# Nanobody swaps against a dihydrodipicolinate synthase family protein

A long, positively charged arginine stands out from a run of small alanines on one helix of the target, a dihydrodipicolinate synthase family protein from the FCB group of bacteria. This helix and a nearby stretch of helix, loop and strand formed the site for a nanobody binder. All structures and binding changes described here were predicted by computation, and none was measured.

Target sequence: MTGAVRELAREVHGHGKPISAAVFPTPAIARRLVRQAWDEWPLDRVFPMLYHSFYLEDIPWIGDGVRAGAAALGSTPLNAGLYLPALDPPRLGAAITTAREAGADGVSLFEMHGLTDDHLVALRDALG

Starting nanobody: QVQLVESGGGLVQAGGSLRLSCAASGFTSRIIIMGWYRQAPGKEREFVAAIGVKFGSTYYADSVKGRFTISRDNAKNTVYLQMNSLKPEDTAVYYCAVKSRPSGGGFRLKVYWGQGTQVTVSS

The predicted pose of the binder on its target:
Amino acid sequence: MTGAVRELAREVHGHGKPISAAVFPTPAIARRLVRQAWDEWPLDRVFPMLYHSFYLEDIPWIGDGVRAGAAALGSTPLNAGLYLPALDPPRLGAAITTAREAGADGVSLFEMHGLTDDHLVALRDALG
Amino acid sequence: QVQLVESGGGLVQAGGSLRLSCAASGFTSRIIIMGWYRQAPGKEREFVAAIGVKFGSTYYADSVKGRFTISRDNAKNTVYLQMNSLKPEDTAVYYCAVKSRPSGGGFRLKVYWGQGTQVTVSS
């Protein structure tokens, strides 16, 4: 898989364009479950899908995942992918703060269907 | 002004050991992660090891796990890489990196790189 990704990235960069991907939660999990060595991929930004409820985990696991990915990536920015249906407004705020403290360069929310005004307040407060 | 000062590189025979150090100074922002990366001639820079400042969590590339140990001096913002059982494949320029969050909030991280120190492992 890494060889194919390197070839694709070379092609995209040859056109002067960035490439990014949504990836499995951590380099270790991604290698174990899908043989995805995304920390070695020449991406311009990565979006680990840190959907804690899918793994029967809680918000601290999001922080662990961000730290593992951010450590491995060098200069490549990491945006923590968060699963909104499992995050009521206080927990969304806590998840964002946890990701920020662990070294994320941003967050990405999936799925926007259940976004409420209280979520928007929590988001605004956590982003500063 | 931010400075990263690397030392400890050199020439060593296979099976030998080296200890790299990187002293970080001049940071007014919070340091989040300190680490080591390396680049061999004709190859892309690759991850070697990192340590999270808050919890001391350590992370290693598979190629060095069990042979290299990253550690940090809490008092001095200095990170070390103890490299044991060195192989010719470990030959590279080793770069210290620091990820910090500038004061003033937001998510933006800034990554600082050292000048690099050469490690050469001969057979």
């Amino acid at each position: 898989m890494t060889g194919a990704v390197r070839e694709l990235a070379r092609e995209v960069h040859g056109h002067g364009k960035p490439i990014s991907a949504a990836v499995f939660p951590t380099p270790a999990i991604a290698r174990r479950l899908v043989r995805q060595a995304w920390d070695e991929w020449p991406l311009d930004r990565v979006f680990p899908m840190l959907y804690h409820s899918f793994y029967l985990e809680d918000i601290p696991w999001i922080g662990d995942g961000v730290r593992a990915g951010a450590a491995a990536l060098g200069s490549t920015p990491l945006n923590a992918g968060l699963y909104l249906p499992a995050l009521d407004p206080p927990r969304l705020g806590a998840a964002i703060t946890t990701a920020r403290e662990a070294g994320a360069d941003g967050v990405s929310l999936f799925e926007m269907h259940g976004l409420t005004d209280d979520h928007l307040v929590a988001l605004r407060d956590a982003l500063g | 002004q931010v400075q990263l000062v690397e030392s400890g590189g050199g020439l060593v025979q296979a099976g030998g050991s080296l200890r790299l150090s990187c002293a970080a100074s001049g940071f007014t922002s919070r340091i989040i992660i300190m680490g080591w990366y390396r680049q061999a001639p004709g190859k892309e820079r690759e991850f070697v090891a990192a340590i999270g400042v808050k919890f001391g969590s350590t992370y290693y590339a598979d190629s060095v796990k069990g042979r290299f140990t990253i550690s940090r001096d809490n008092a001095k913002n200095t990170v070390y890489l103890q490299m044991n059982s060195l192989k010719p494949e470990d030959t590279a320029v080793y770069y210290c990196a620091v990820k910090s969050r500038p004061s003033g909030g937001g998510f933006r991280l800034k990554v600082y790189w050292g000048q690099g120190t050469q490690v050469t492992v001969s057979s």

Residues are numbered sequentially along each chain, without an antibody numbering scheme. In the starting model, binder F55 and Y59 lay against that arginine, target R67, while binder I33, F47 and A50 gathered around target A71. From CDR3, binder F107 reached in among target I96, R100, A104 to V107 and L127. Each design was made from, and compared with, the best one so far, called the incumbent.

## R101K/F107N

If R101K/F107N were made, binding would probably be severely compromised. The design could not be placed reliably on the target. Binder R101 had hydrogen-bonded to the backbone of target R100, and F107 had rested against nonpolar target I96 and L127. A small, polar asparagine is a plausible misfit there, though the two swaps were not separated.

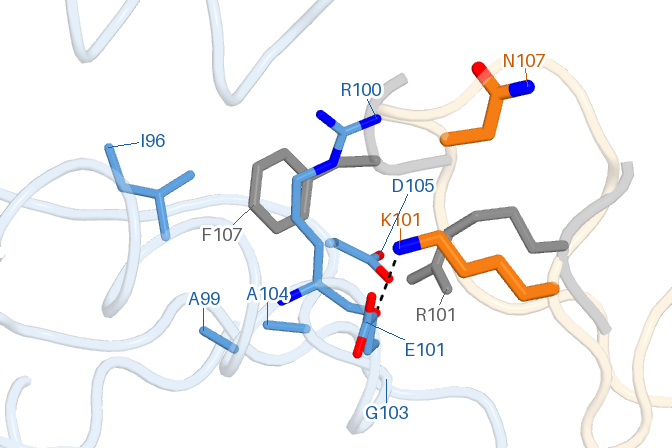
F107N and R101K, with old side chains in gray, new ones in orange, and target residues including I96, R100 and D105 in blue. Only one of the repeated predictions is pictured each time, with dashes for its possible hydrogen bonds; the text follows the consensus of the predictions, so the two can differ.

## I33K/G105D

The I33K/G105D mutant was expected to bind far less avidly than the incumbent. Binder I33 had covered target A70 and A71, whereas G105 had no lasting contact. No dependable complex emerged, but alanine methyl groups would offer a lysine nothing to offset burying its charge.

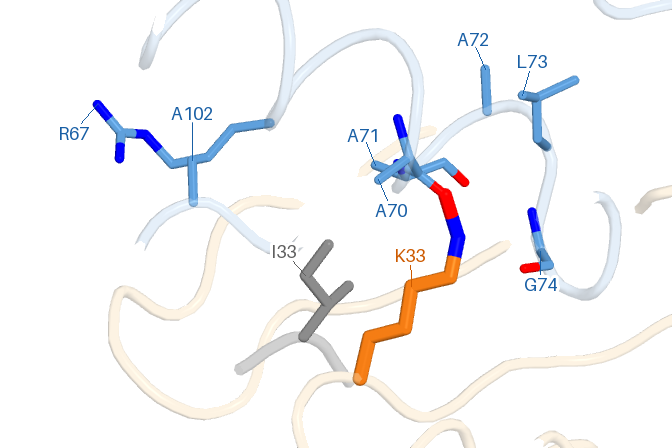
I33K beside target R67, A70, A71 and A102.

## Y59S/G106D/F107D/V111L

The Y59S/G106D/F107D/V111L variant's predicted affinity fell sharply, and its position became uncertain. The swaps took one aromatic ring off target R67, A68 and A71 and replaced another with a charge near target I96 and L127, both likely costs. Binder G106 had made a backbone hydrogen bond to target R100, while V111 had only grazed target G74 and S75.

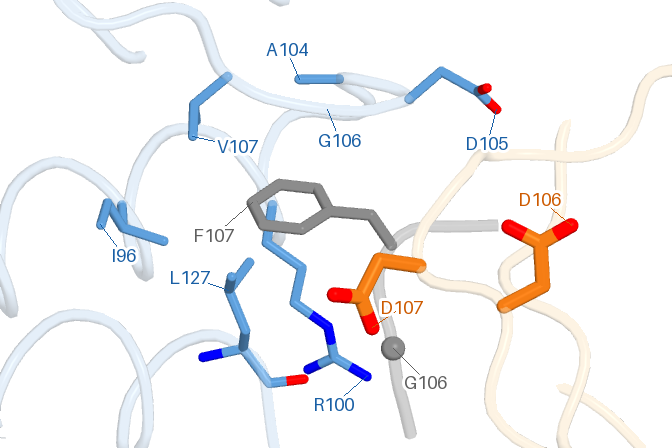
F107D and G106D, overlaid on the incumbent's pose, with target I96, R100, V107 and L127.

## F55E/G106K

With F55E/G106K, binding would probably be improved. Binder E55 still lay along target R67 and added a salt bridge that phenylalanine could not make. Binder K106 gave up the backbone hydrogen bond to target R100 and merely brushed target R100, L127 and G128. Elsewhere, binder E44 paired with target R6, and binder Y37 lost its packing against target G74. The charge pairing at position 55 is an appealing explanation, although it was not isolated. This design became the incumbent.

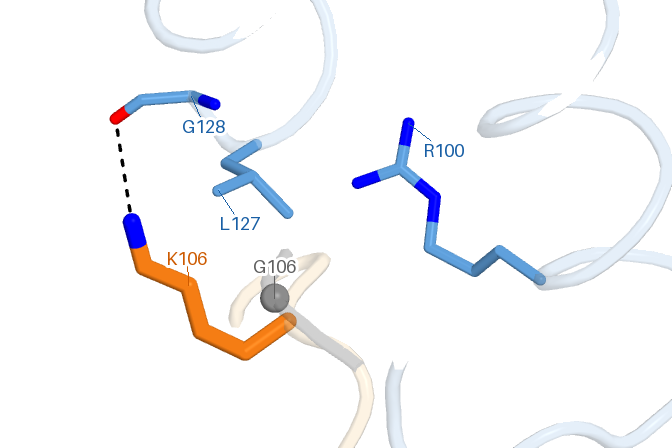
G106K near target R100, L127 and G128.

## Y59I/G105D/R108Y/V111I

The Y59I/G105D/R108Y/V111I mutant was predicted to bind much less avidly than the incumbent, with no trustworthy binding geometry. Binder G105, R108 and V111 had made only glancing contacts. Y59 had spanned target R67, A68 and A71, a stretch that the shorter, branched isoleucine may be unable to cover.

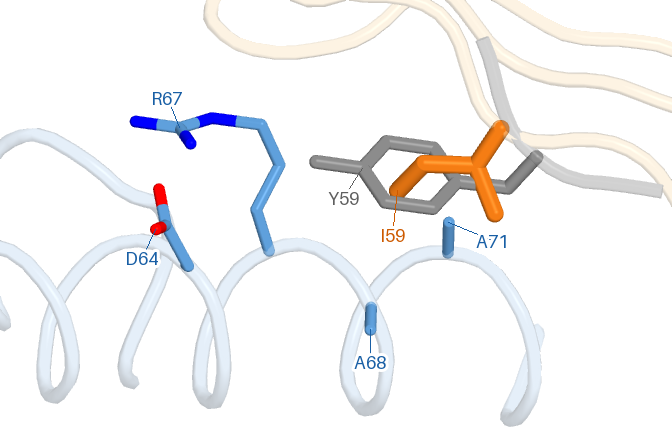
Y59I with target D64, R67, A68 and A71.

## I33T/S57N/R101S/G105P

The I33T/S57N/R101S/G105P variant's computed affinity dropped steeply, and its contacts could not be assigned. Threonine made the binder's cover over target A70 and A71 smaller and more polar, serine lacked arginine's reach toward target R100, and proline may have constrained CDR3. Binder S57 had only skimmed target R67. Any of these changes could have contributed.

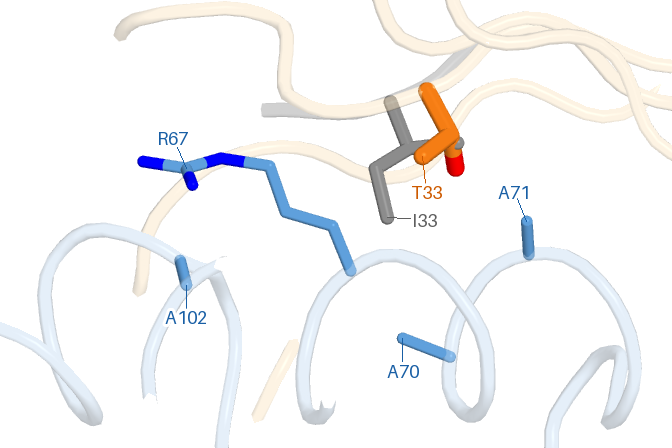
I33T with target R67, A70, A71 and A102.

## A50N/K99I/F107I/L109Y

If A50N/K99I/F107I/L109Y were introduced, binding would probably suffer greatly. The model found no convincing arrangement, and every swap had altered an interface residue. Isoleucine could neither reproduce binder K99's hydrogen bonds to the backbone of target A70, L73 and G74 nor supply F107's flat ring. Larger residues at binder positions 50 and 109 may also have crowded target A71 and G103, respectively.

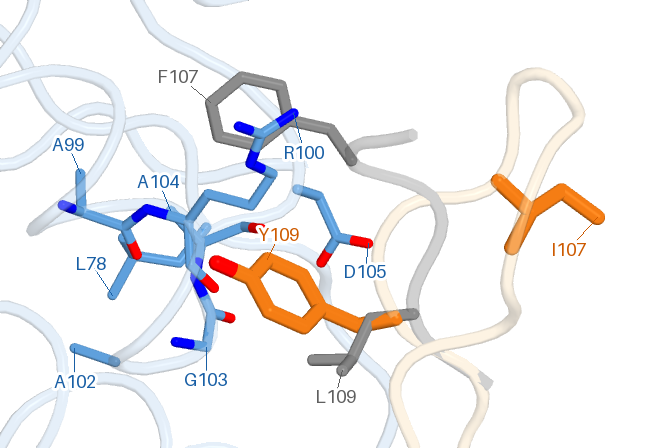
F107I and L109Y, overlaid on the incumbent's pose, with target R100, G103, A104 and D105.

## K99D/K106D

The K99D/K106D mutant was expected to hold the target far more weakly than the incumbent did. Its placement was unresolved. Binder K106 had been peripheral, but K99 had donated hydrogen bonds to the target backbone where the alanine-rich helix ends. Exposed carbonyl oxygens at a helix end suit a positive donor and would probably repel aspartate.

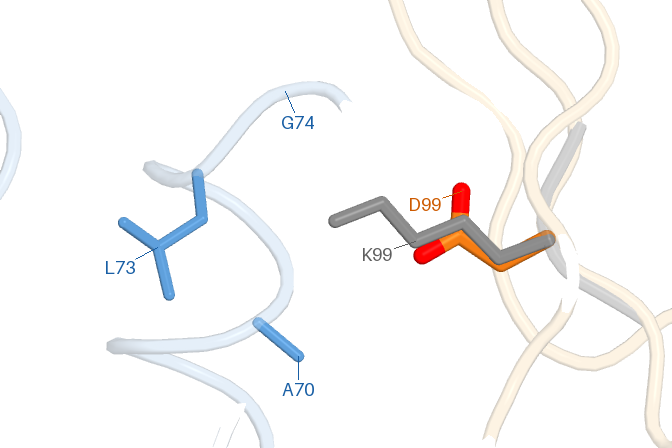
K99D, overlaid on the incumbent's pose, with target A70, L73 and G74.

## S57T/R101Y/G105K/R108N

The S57T/R101Y/G105K/R108N variant's predicted affinity was roughly maintained. Binder Y101 kept the hydrogen bond to the backbone of target R100, added one to that of A104 and leaned on target G103. Binder N108 made a backbone hydrogen bond to target D105, but binder F107 lost contact with target V107. Binder T57 and K105 made little or no contact. Gains and losses may have cancelled, and the incumbent stayed.

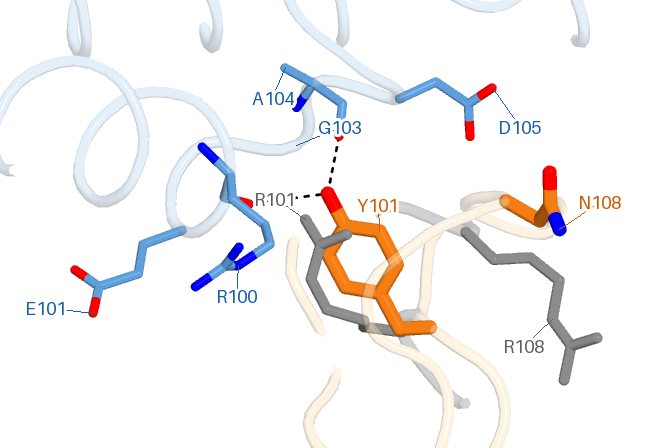
R101Y and R108N with target R100, G103, A104 and D105.

## G52F/K106G

With G52F/K106G, binding would probably be strengthened. Where glycine had made no consistent contact, binder F52 lay against target R67 and A71, apparently filling unused space. Restoring binder G106 recovered its backbone hydrogen bond to target R100, so either swap could have helped. Binder R30 also paired with target E101, and binder Y37 settled against target L73 and G74, while binder I33 lost target A71 and binder E44 lost target R6. This design became the incumbent, carrying G52F/F55E relative to the start.

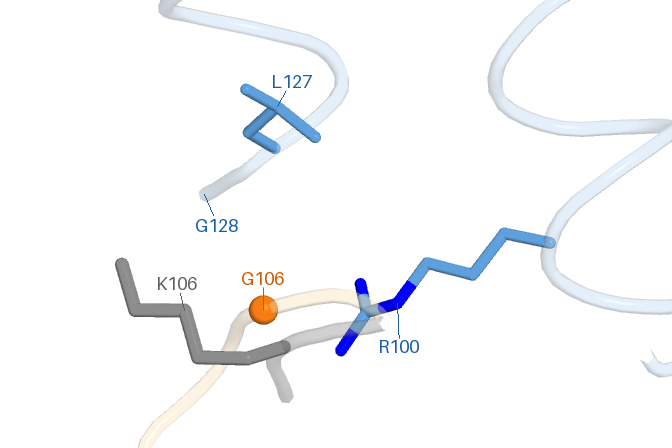
K106G near target R100, L127 and G128.

## F52H/E55G/R101P/K110N

The F52H/E55G/R101P/K110N mutant was predicted to bind less avidly than the incumbent. Binder H52 touched target R67 and A102 and hydrogen-bonded to the R67 backbone, but left target A71. Binder G55 lost the salt bridge to target R67, and P101 lost the hydrogen bonds to target R100 and A104. Binder R30 also parted from target E101, while position 110 stayed out of contact. These losses presumably outweighed histidine's new bond.

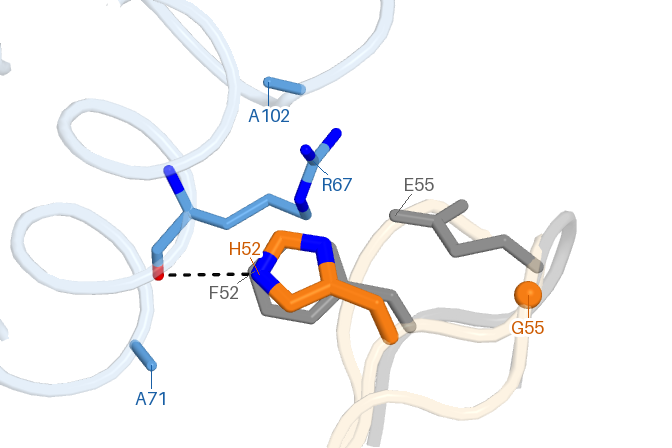
F52H and E55G with target R67, A71 and A102.

## S57N/Y59W/G106R/R108W

The S57N/Y59W/G106R/R108W variant's modelled affinity decreased greatly. Binder W59 kept target R67 and A68 but lost A71, and N57 and W108 remained marginal. Binder R106 lost the backbone hydrogen bond to target R100, binder R101 lost its bond to target A104, and binder F107 came away from target I96. Together these changes suggest a less well seated CDR3.

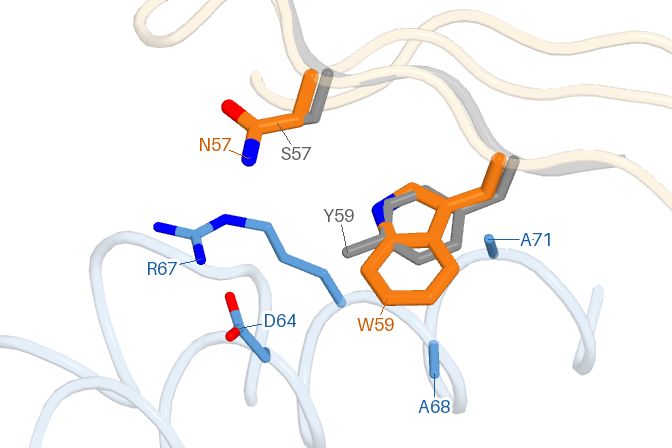
Y59W and S57N with target D64, R67, A68 and A71.

## A50G/E55R/S57D/Y59D

If A50G/E55R/S57D/Y59D were made, binding would probably be badly weakened. Binder R55 set a positive charge beside target R67, G50 no longer reached target A71, and D59 only grazed target A68 and A71. Binder D57 did form a salt bridge with target R67, but this apparently could not make up for the repulsion and lost packing.

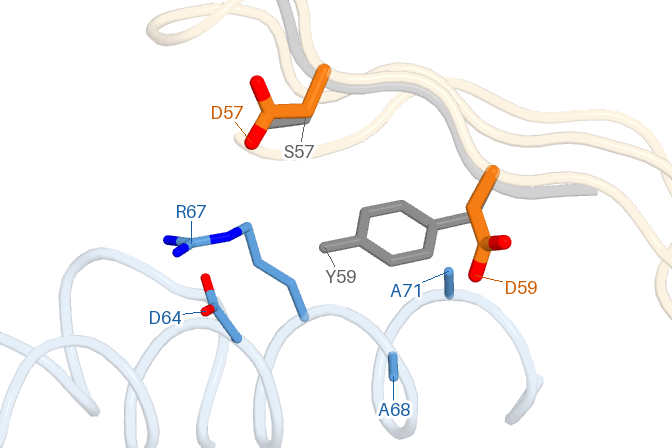
Y59D and S57D with target D64, R67, A68 and A71.

## R30Y/A50L/E55Q/F107S

The R30Y/A50L/E55Q/F107S mutant was expected to bind much less avidly than the incumbent, and no reliable complex was obtained. The swaps removed the binder charges that had paired with target E101 and R67, along with the ring beside target I96 and L127. Leucine may also have been too bulky against target A71.

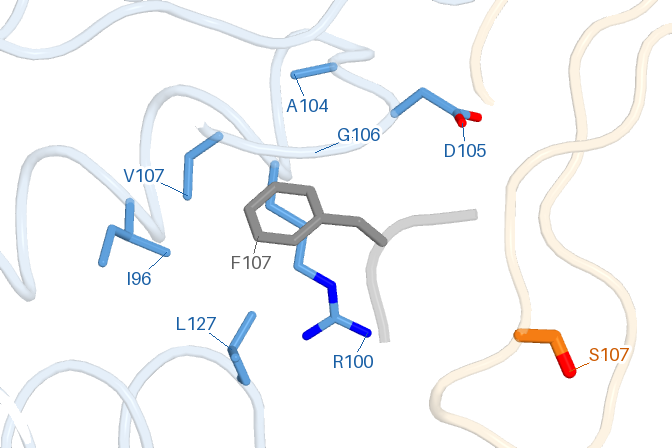
F107S, overlaid on the incumbent's pose, with target I96, R100, V107 and L127.

## F52L/E55Y

The F52L/E55Y variant's predicted affinity fell a long way, leaving its contacts uncertain. The binder gave up both the position 52 ring over target R67 and A71 and the acid paired with R67. The starting nanobody had neither and still docked, so those contacts do not fully explain the result.

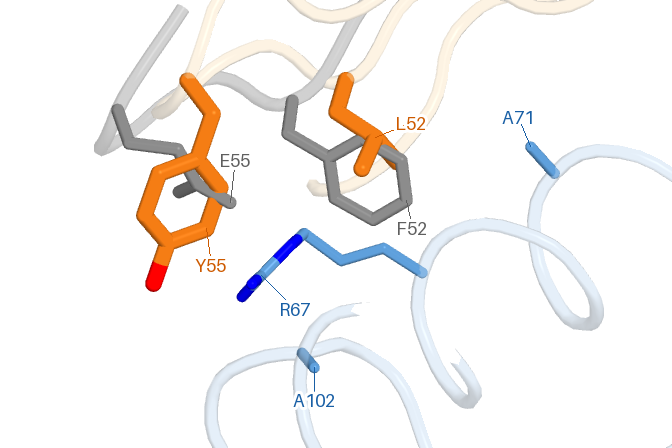
F52L and E55Y with target R67, A71 and A102.

## R30E/I33F/G104S/L109A

With R30E/I33F/G104S/L109A, binding would probably be improved. Binder F33 covered target A70 and A71, where isoleucine had reached only A70. Binder A109 largely withdrew from target G103 and D105, but binder K99 now bonded to the G103 backbone and formed a salt bridge with D105, and binder I32 also met G103. The smaller alanine may have made room for this rearrangement.

Binder E30 lost the salt bridge to target E101, and S104 stayed out of contact. Binder Y37 and A50 let go of target L73 and A71, respectively. No single swap can be credited, and all were carried into the new incumbent.

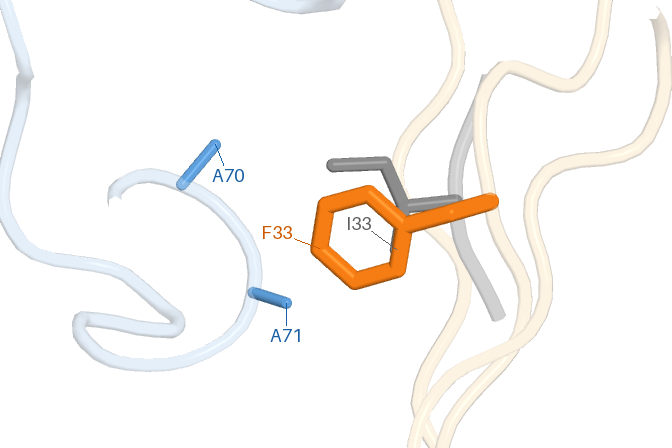
I33F with target A70 and A71.

## R30E/I33F/G52F/F55E/G104S/L109A

The best design overall combined these swaps. It was predicted to bind far better than the starting nanobody, with moderate confidence in the modelled interface.

Final nanobody: QVQLVESGGGLVQAGGSLRLSCAASGFTSEIIFMGWYRQAPGKEREFVAAIFVKEGSTYYADSVKGRFTISRDNAKNTVYLQMNSLKPEDTAVYYCAVKSRPSSGGFRAKVYWGQGTQVTVSS

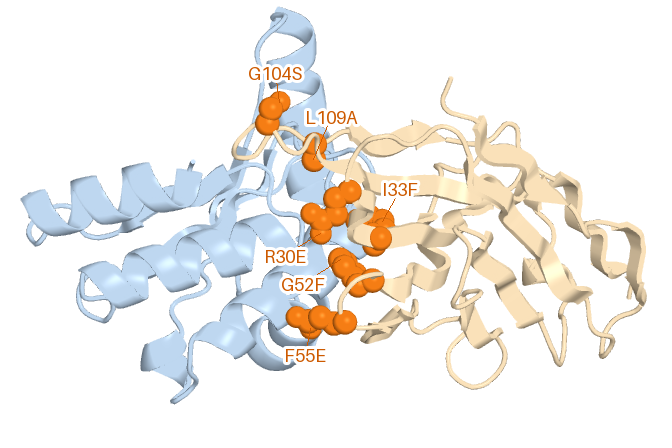
The final complex, with the target in pale blue, the binder in pale orange and side chains that differ from the start as orange spheres.

## What this target wants from a binder

The predictions favored aromatic cover over the target's alanine-rich helix, supplied by binder F33, F47, F52 and Y59, with an acid at binder position 55 to pair with target R67. Near target I96, V107 and L127, they favored phenylalanine at binder position 107. The target's exposed backbone suited hydrogen-bond donors from the binder: Y37, lysine at 99, and arginine or tyrosine at 101. Glycine at binder position 106 allowed a further backbone bond, though one improved design did without it.

The predictions argued against polar or charged residues at binder position 33, a positive charge facing target R67, and replacing binder Y59, K99 or F107. Every design with such a change was predicted to bind far worse, though each carried other swaps too, so these preferences remain inferences.